Editing a minibinder against an XRE family transcriptional regulator

The target is an XRE family transcriptional regulator from the Terrabacteria group.

Target sequence: MVGDVEVDGERLRRLRRERALSQQGLKRIAGVAQSTISELESGKRSAKLRTVRILAEALGVEPKELMKQTRARSSQASRRGTAAEG

Starting binder sequence: SEEERLLRALRRVARRLRALIRATRRANSEESRERIRYVLNRYINRFGRLAEQYNRVPEDSPLYERIRRYRRRVVRYLRRLRGLLPEEDDN

The predicted pose of the binder on its target:
Amino acid sequence: MVGDVEVDGERLRRLRRERALSQQGLKRIAGVAQSTISELESGKRSAKLRTVRILAEALGVEPKELMKQTRARSSQASRRGTAAEG
Amino acid sequence: SEEERLLRALRRVARRLRALIRATRRANSEESRERIRYVLNRYINRFGRLAEQYNRVPEDSPLYERIRRYRRRVVRYLRRLRGLLPEEDDN
């Protein structure tokens, strides 16, 4: 799907649990269906950037903390851009 | 409009949660804290429905940024209240 990003499901689960939130608890803050949260945590689907932003804001983290590191780390890291300060 | 009603509802929830933060800081008994937790849970449930509505607001809507700002404020207040009213998890 165009515009979808890959979510780091294990990281999403950890950040949620660190904040003492059940999947239903996160649903009540984010307004994202519990089934969607479950599927993202288990790696069964990707998400639109807006959905990632919604979840990140609900958790109080930056959206990039929920994304997989899909950029080429070994060969394509030719830019030395400062990481988005956040 | 639907978006104007959402904005007003979020403003109201934010105002009520701010008052609840103040009440929590003044609470001096477990009975008072239990009452505050009850009220907080009602606002969490109400906010959940508003959060679903927020997710459907188009990003190019004239009211989008104002609605988003108030949504973020509510989330911040909810996080603060959770820290002030721990569930006895030995923090």
């Amino acid at each position: 799907m165009v515009g979808d990003v890959e979510v780091d499901g294990e990281r999403l689960r950890r950040l949620r649990r660190e904040r003492a939130l059940s999947q239903q608890g996160l649903k009540r803050i984010a307004g994202v269906a519990q089934s969607t949260i479950s599927e993202l945590e288990s790696g069964k689907r990707s998400a639109k950037l807006r959905t990632v932003r919604i979840l990140a804001e609900a958790l109080g983290v930056e959206p990039k903390e929920l994304m997989k590191q899909t950029r080429a780390r070994s060969s394509q890291a030719s830019r030395r851009g400062t990481a988005a300060e956040g | 409009s639907e978006e104007e009603r959402l904005l007003r509802a979020l403003r109201r929830v934010a105002r009520r949660l701010r008052a609840l933060i103040r009440a929590t800081r003044r609470a001096n008994s477990e009975e008072s804290r239990e009452r505050i937790r009850y009220v907080l849970n009602r606002y969490i449930n109400r906010f959940g429905r508003l959060a679903e509505q927020y997710n459907r607001v188009p990003e190019d809507s004239p009211l989008y940024e104002r609605i988003r700002r108030y949504r973020r404020r509510v989330v911040r207040y909810l996080r603060r209240l959770r820290g002030l009213l721990p569930e006895e998890d030995d923090n």

All structures and outcomes here are computed predictions, and none has been confirmed by experiment.

1. The first mutant changes the binder's glutamate 59 to arginine and arginine 71 to leucine, and is predicted to bind far more weakly than the starting design, our initial reference. Glu59 normally forms a salt bridge with target Arg53, while Arg71 pairs with target Glu57 and hydrogen bonds to the backbone of target Ile54. The mutant cannot be placed reliably, plausibly because both charge pairs are gone.

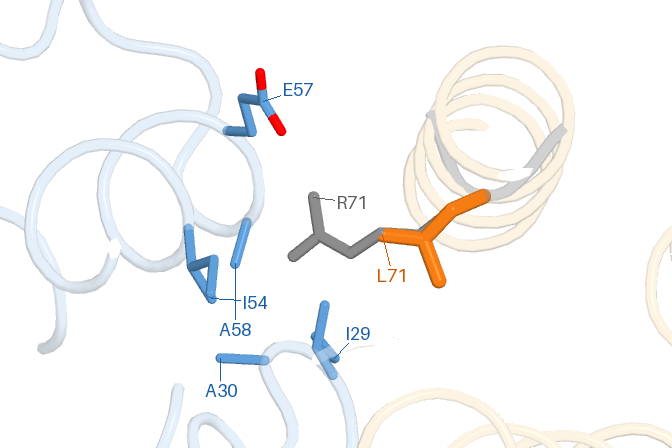
Arginine 71 to leucine, overlaid on the reference pose, with the old side chain gray, the new one orange, and target residues including Ile54 and Glu57 blue. Each close-up shows one of several predicted models, with close polar atoms joined by dashes; a bond that most other predictions lack is treated as absent in the text.

2. Putting tyrosine 54 to histidine, arginine 71 to asparagine, valine 75 to alanine and arginine 79 to tyrosine into the reference shifts predicted binding sharply downward. No dependable complex emerges. Asparagine is probably too short to reach target Glu57, and alanine would cover less of target Ile29 and Ala58 than Val75 does.

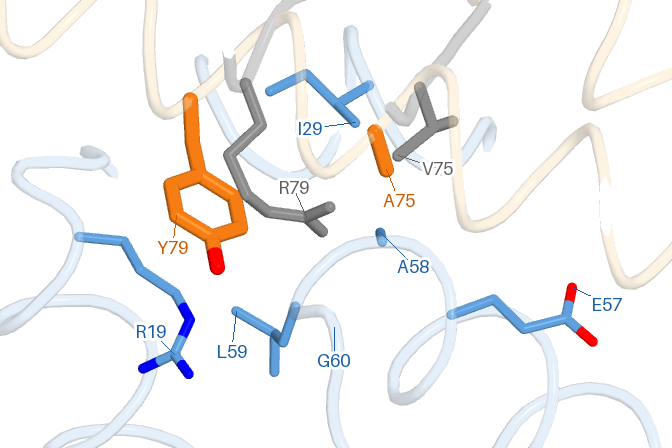
Arginine 79 to tyrosine and valine 75 to alanine, near target Arg19, Ile29 and Ala58.

3. With glutamate 52 to glycine, asparagine 55 to aspartate, glutamate 59 to lysine and arginine 72 to histidine in place, the binder is expected to bind much worse. Its position becomes uncertain. In the reference, Asn55 on helix 2 hydrogen bonds to the backbone of target Ala30 and Gly31. Aspartate lacks its amide donor, and Lys59 would face the target's positive Arg50 and Arg53, so either could contribute.

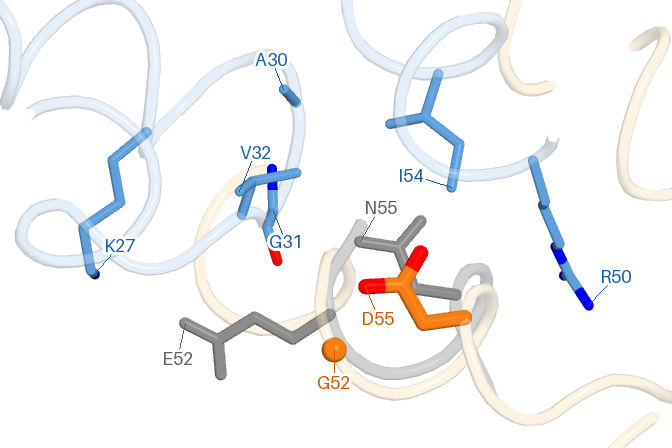
Asparagine 55 to aspartate and glutamate 52 to glycine, overlaid on the reference pose beside target Lys27, Ala30 and Gly31.

4. For arginine 71 to methionine with valine 75 to aspartate, estimated affinity is far below that of the reference. There is no trustworthy pose to inspect, but these helix 3 edits remove a partner for target Glu57 and would push a charge against the nonpolar target residues Ile29 and Ala58.

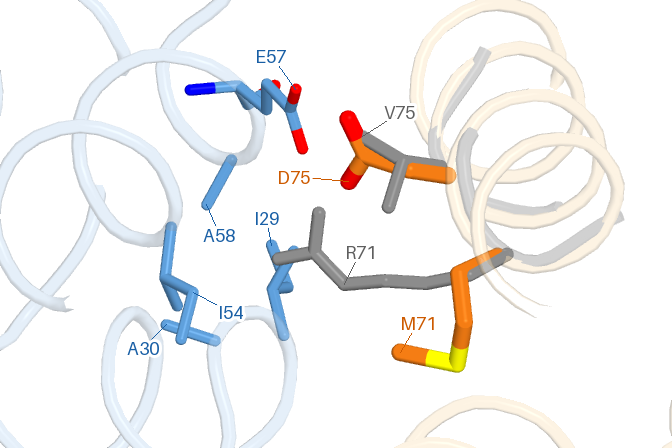
Arginine 71 to methionine and valine 75 to aspartate, overlaid on the reference pose beside target Ile29, Glu57 and Ala58.

5. The mutant with threonine 24 to leucine and arginine 79 to isoleucine is predicted to bind about as well as the reference. Position 24, on helix 1, has no lasting contact either way. Ile79 trades a glancing approach to target Ala58, Leu59 and Gly60 for packing against target Leu21, while Glu52 loses its salt bridge to target Lys27. Neither edit is kept.

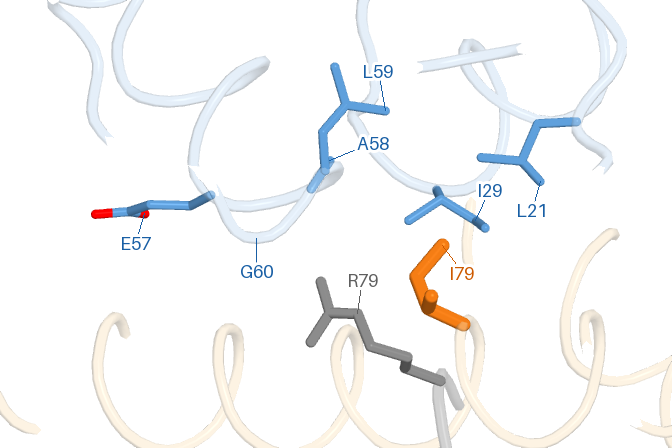
Arginine 79 to isoleucine, with target Leu21, Ala58 and Leu59.

6. Introducing tyrosine 54 to serine and arginine 68 to valine moves modelled binding strongly in the unfavorable direction. Ser54 keeps the backbone hydrogen bond to target Arg50. Val68 removes a positive charge near target Arg53, but also a salt bridge to target Glu57. Arg71 and Glu59 lose their bridges too, and new bonds, including one from Arg72 to target Glu57, apparently do not compensate.

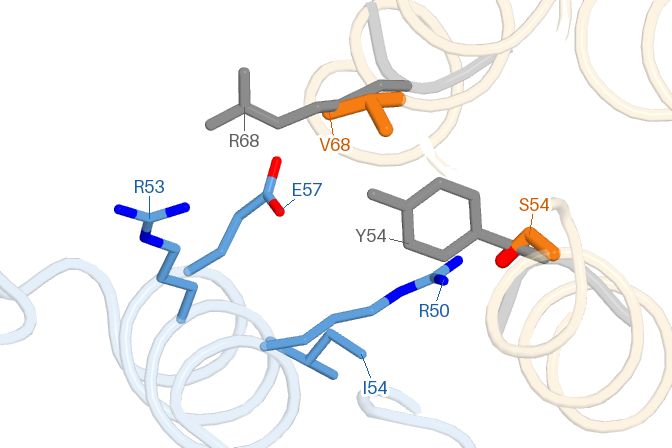
Tyrosine 54 to serine and arginine 68 to valine, with target Arg50, Arg53 and Glu57.

7. Carrying tyrosine 54 to aspartate, asparagine 55 to lysine, arginine 72 to lysine and valine 75 to serine, the binder is expected to bind far worse. It has no convincing placement. Lysine probably cannot reproduce the hydrogen bonds of the Asn55 side chain, and serine is a small, polar substitute for valine against target Ile29.

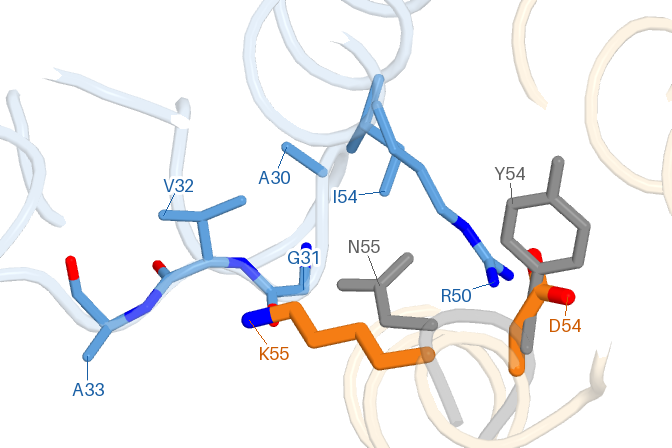
Asparagine 55 to lysine and tyrosine 54 to aspartate, overlaid on the reference pose beside target Ala30, Gly31 and Arg50.

8. Asparagine 45 to phenylalanine plus glutamate 59 to phenylalanine gives a much lower estimated affinity than the reference. Position 45 loses its faint contact with target Arg28, and the link from Glu52 to target Lys27 disappears. In the loop, Phe59 only grazes target Arg50 and cannot form a salt bridge with target Arg53, suggesting that this basic patch prefers an acid.

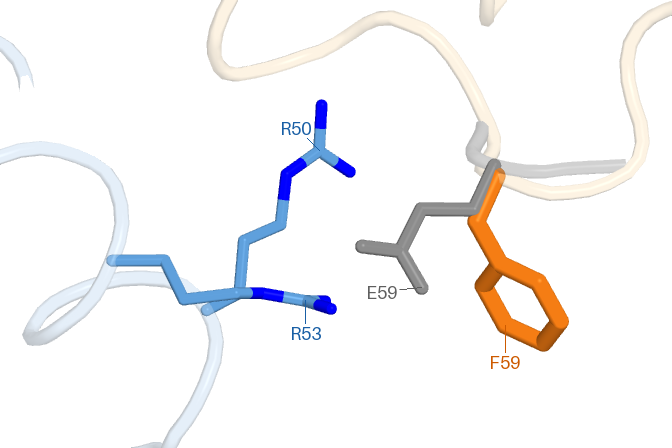
Glutamate 59 to phenylalanine, with target Arg50 and Arg53.

9. Against the reference, a mutant combining glutamate 52 to proline, asparagine 55 to arginine, proline 58 to leucine and tyrosine 64 to tryptophan is predicted to bind far more weakly. The complex is too uncertain to read. Proline may distort helix 2 beside target Gly31, and arginine is much larger than the asparagine it replaces.

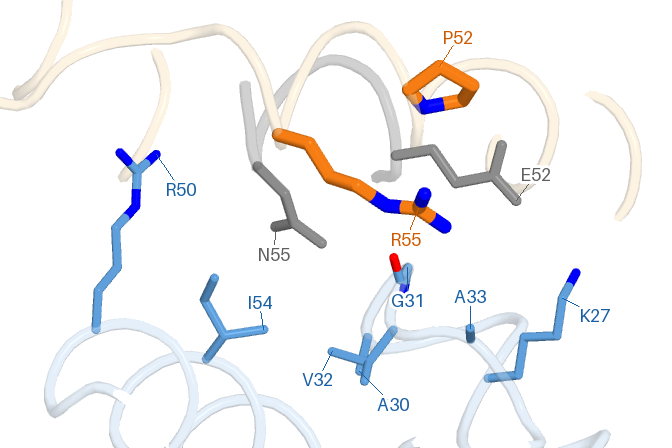
Asparagine 55 to arginine and glutamate 52 to proline, overlaid on the reference pose beside target Lys27, Gly31 and Arg50.

10. Placing arginine 79 to histidine and arginine 82 to isoleucine in the reference shifts predicted binding favorably. His79 rests against target Arg19 and hydrogen bonds to the backbone of target Ala58. Ile82 only brushes the area around target Leu21, where Arg82 packs in the reference. Glu59 gains a salt bridge to target Arg50, and Glu52 loses its bridge to target Lys27. The new contacts and reduced positive charge near target Arg19 may both help, though neither edit is tested alone. This mutant becomes the reference.

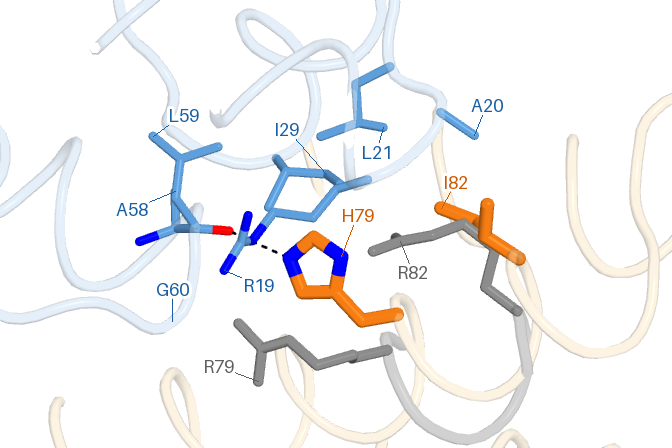
Arginine 79 to histidine and arginine 82 to isoleucine, with target Arg19, Leu21 and Ala58.

11. With phenylalanine 47 to tryptophan and glutamate 52 to aspartate, the binder is expected to bind much worse. Trp47 still lies against target Ile29 and even adds a hydrogen bond to its backbone. However, the shorter Asp52 scarcely reaches target Gly31, Gly48 loses its backbone hydrogen bond with target Arg28, and Glu59 loses its bridge to target Arg50. One added bond can evidently be outweighed.

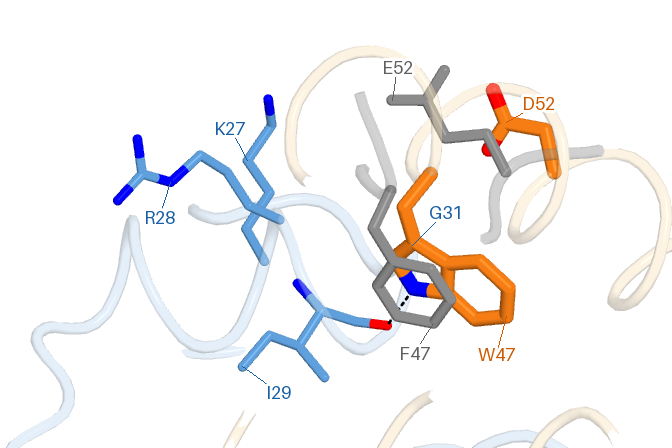
Phenylalanine 47 to tryptophan and glutamate 52 to aspartate, with target Arg28, Ile29 and Gly31.

12. The estimated affinity with phenylalanine 47 to tyrosine and arginine 72 to alanine is lower than that of the reference. Tyr47 preserves the packing on target Ile29, but Ala72 no longer reaches target Glu57, and the Gly48 backbone bond is lost. The cost could come from the added hydroxyl, the shortened side chain or both.

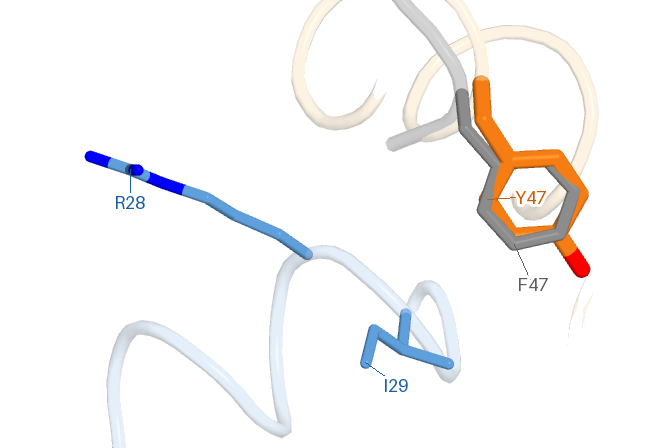
Phenylalanine 47 to tyrosine, with target Arg28 and Ile29.

13. The mutant with glycine 48 to aspartate, valine 57 to leucine, glutamate 59 to phenylalanine and isoleucine 82 to lysine is predicted to bind far more weakly than the reference. No reliable pose is found. Losing the Glu59 salt bridges to target Arg50 and Arg53 is a likely contributor, in line with mutant 8.

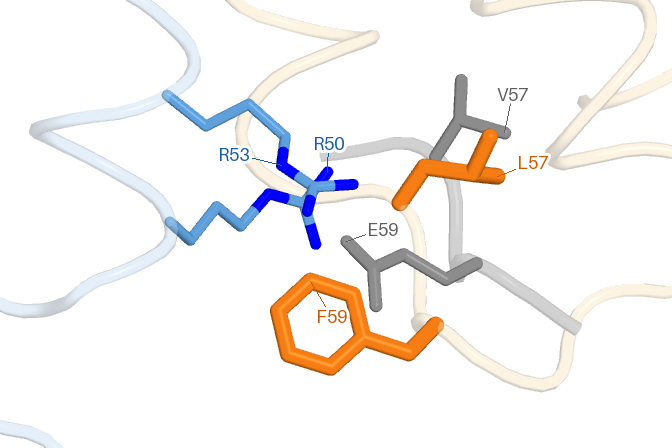
Glutamate 59 to phenylalanine and valine 57 to leucine, with target Arg50 and Arg53.

14. Adding tyrosine 54 to glutamine and valine 75 to leucine lowers computed binding steeply. The edited residues' own contacts do not explain this, since Gln54 still bonds to target Arg50 and Leu75 still meets target Ile29 and Ala58. Gly48, Glu52 and Glu59 each lose an interaction, which may mean the binder sits differently.

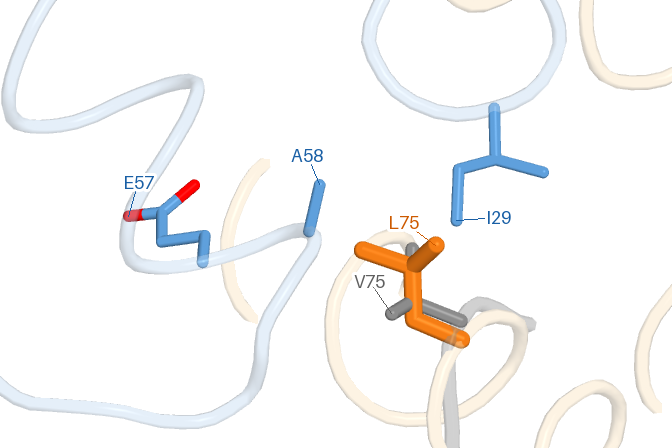
Valine 75 to leucine, with target Ile29, Glu57 and Ala58.

15. With isoleucine 44 to valine, phenylalanine 47 to tyrosine, glycine 48 to leucine and tyrosine 54 to asparagine, expected binding is far worse. The docking is unresolved. In the reference, Ile44, Phe47 and Gly48 lie along target Arg28 and Ile29, with the backbones close enough to hydrogen bond, so a bulky leucine at 48 may wedge them apart.

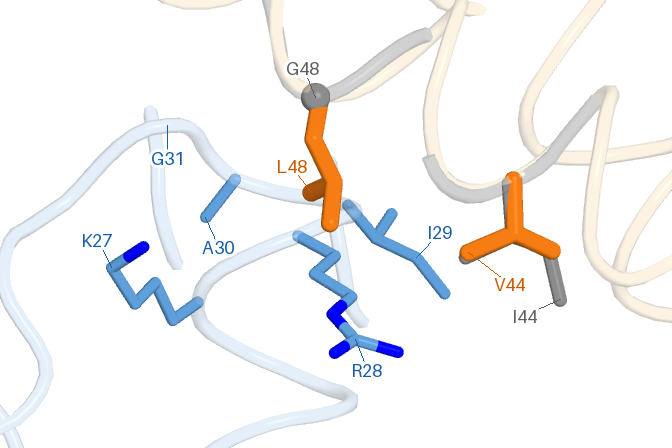
Glycine 48 to leucine and isoleucine 44 to valine, overlaid on the reference pose beside target Arg28 and Ile29.

16. Tyrosine 64 to phenylalanine with tyrosine 70 to alanine gives an estimated affinity close to that of the reference. Position 64 only skims the target near its Arg50, and position 70 has no stable contact before or after. The Gly48 backbone bond goes missing here too, so it seems dispensable. The reference is unchanged.

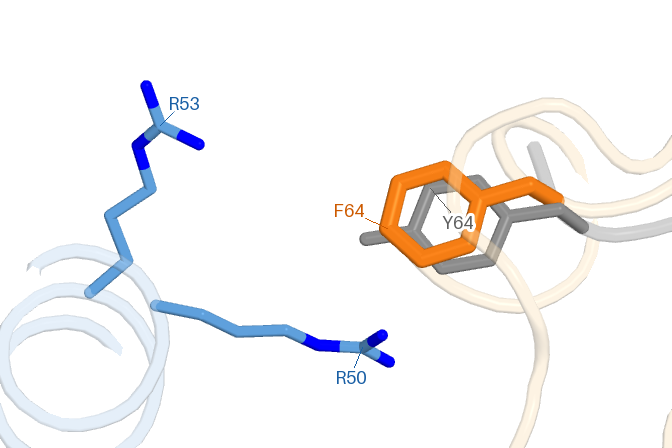
Tyrosine 64 to phenylalanine, with target Arg50 and Arg53.

17. Compared with the reference, the mutant with arginine 11 to lysine, arginine 12 to histidine, glycine 48 to serine and valine 75 to isoleucine is predicted to bind tighter. The helix 1 positions make no steady contact. Ser48 packs against target Arg28 in place of the backbone bond, and Ile75 keeps the contact with target Ile29 and Ala58. Unlike leucine, isoleucine adds bulk while retaining valine's branch near the backbone, which may fit better, though its share is not isolated. All four edits enter the reference.

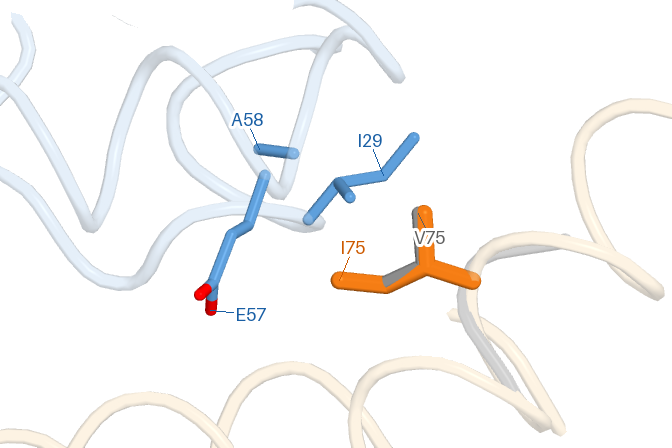
Valine 75 to isoleucine, with target Ile29, Glu57 and Ala58.

18. Putting proline 86 to isoleucine and asparagine 91 to glutamine into the reference leaves predicted binding about where it is. Both sit in the binder's tail, where Ile86 gains only a light touch on target Ala20 and position 91 stays free. The edits are not carried forward.

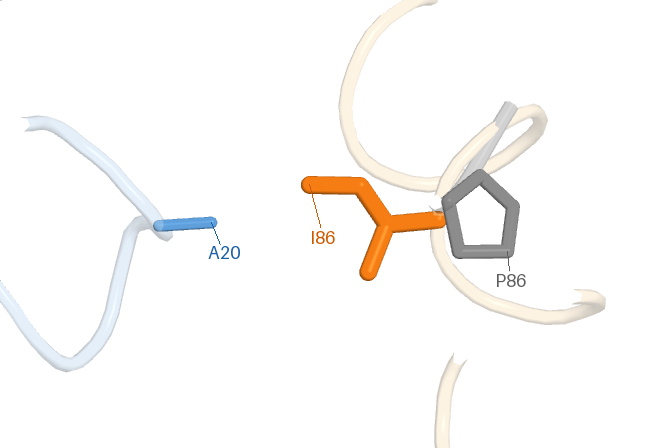
Proline 86 to isoleucine, with target Ala20.

19. With glutamate 52 to glutamine, asparagine 55 to threonine, arginine 71 to glutamate and arginine 72 to leucine, the binder is expected to bind much worse. No credible arrangement is found. Glu71 would probably repel target Glu57, and threonine is unlikely to match the Asn55 hydrogen bonds.

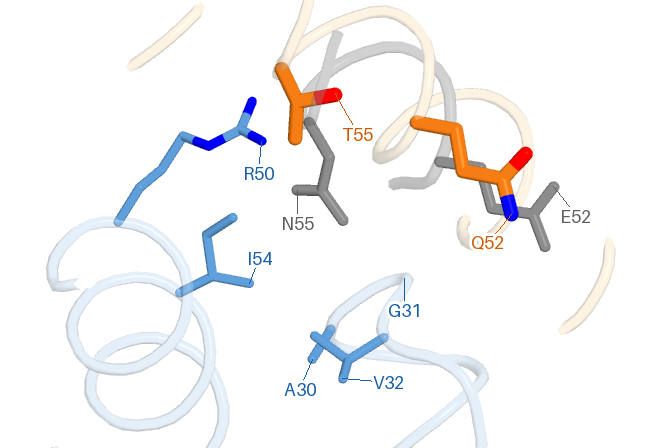
Asparagine 55 to threonine and glutamate 52 to glutamine, with target Ala30, Gly31 and Arg50.

The best design by predicted binding is mutant 17, whose interface is modelled with confidence. It adds its own four edits to the His79 and Ile82 inherited from mutant 10.

Final binder sequence: SEEERLLRALKHVARRLRALIRATRRANSEESRERIRYVLNRYINRFSRLAEQYNRVPEDSPLYERIRRYRRRVIRYLHRLIGLLPEEDDN

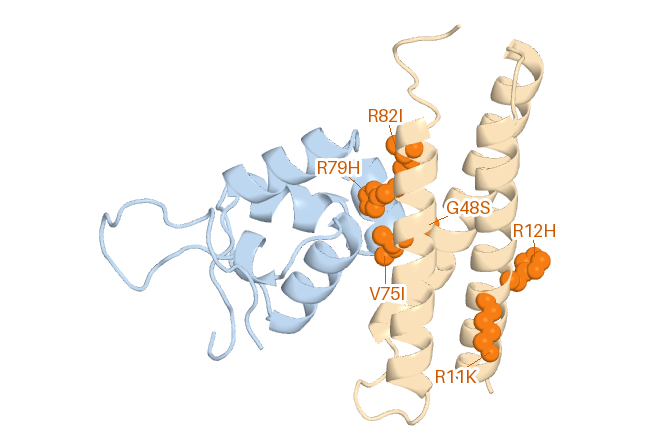
The whole final complex, with the target pale blue, the binder pale orange and the side chains that differ from the start as orange spheres.

Since every mutant combines edits, the preferences at single positions are inferences. The predictions favor nonpolar packing around target Ile29 and Ala58, supplied by binder Phe47 and an isoleucine or valine at 75. Beside target Arg28 they favor Ile44, a hydrogen-bonding Asn45 and a small residue such as serine at 48. Glu52 lies against target Gly31, Asn55 offers an amide to the backbone of target Ala30 and Gly31, and His79, introduced together with Ile82, reaches target Arg19 and Ala58.

Around that core, the predictions favor complementary charges. Acidic Glu59 faces target Arg50, which also bonds to the binder's backbone at 54, 55 and 57, while binder Arg68, Arg71 and Arg72 gather around target Glu57. They disfavor removing or reversing those charges, replacing Asn55, enlarging Phe47, and putting leucine or aspartate at 48 or a small, polar or leucine side chain at 75. Tyr54 is also worth keeping: although it bonds through its backbone, every mutant replacing it is predicted to bind far worse.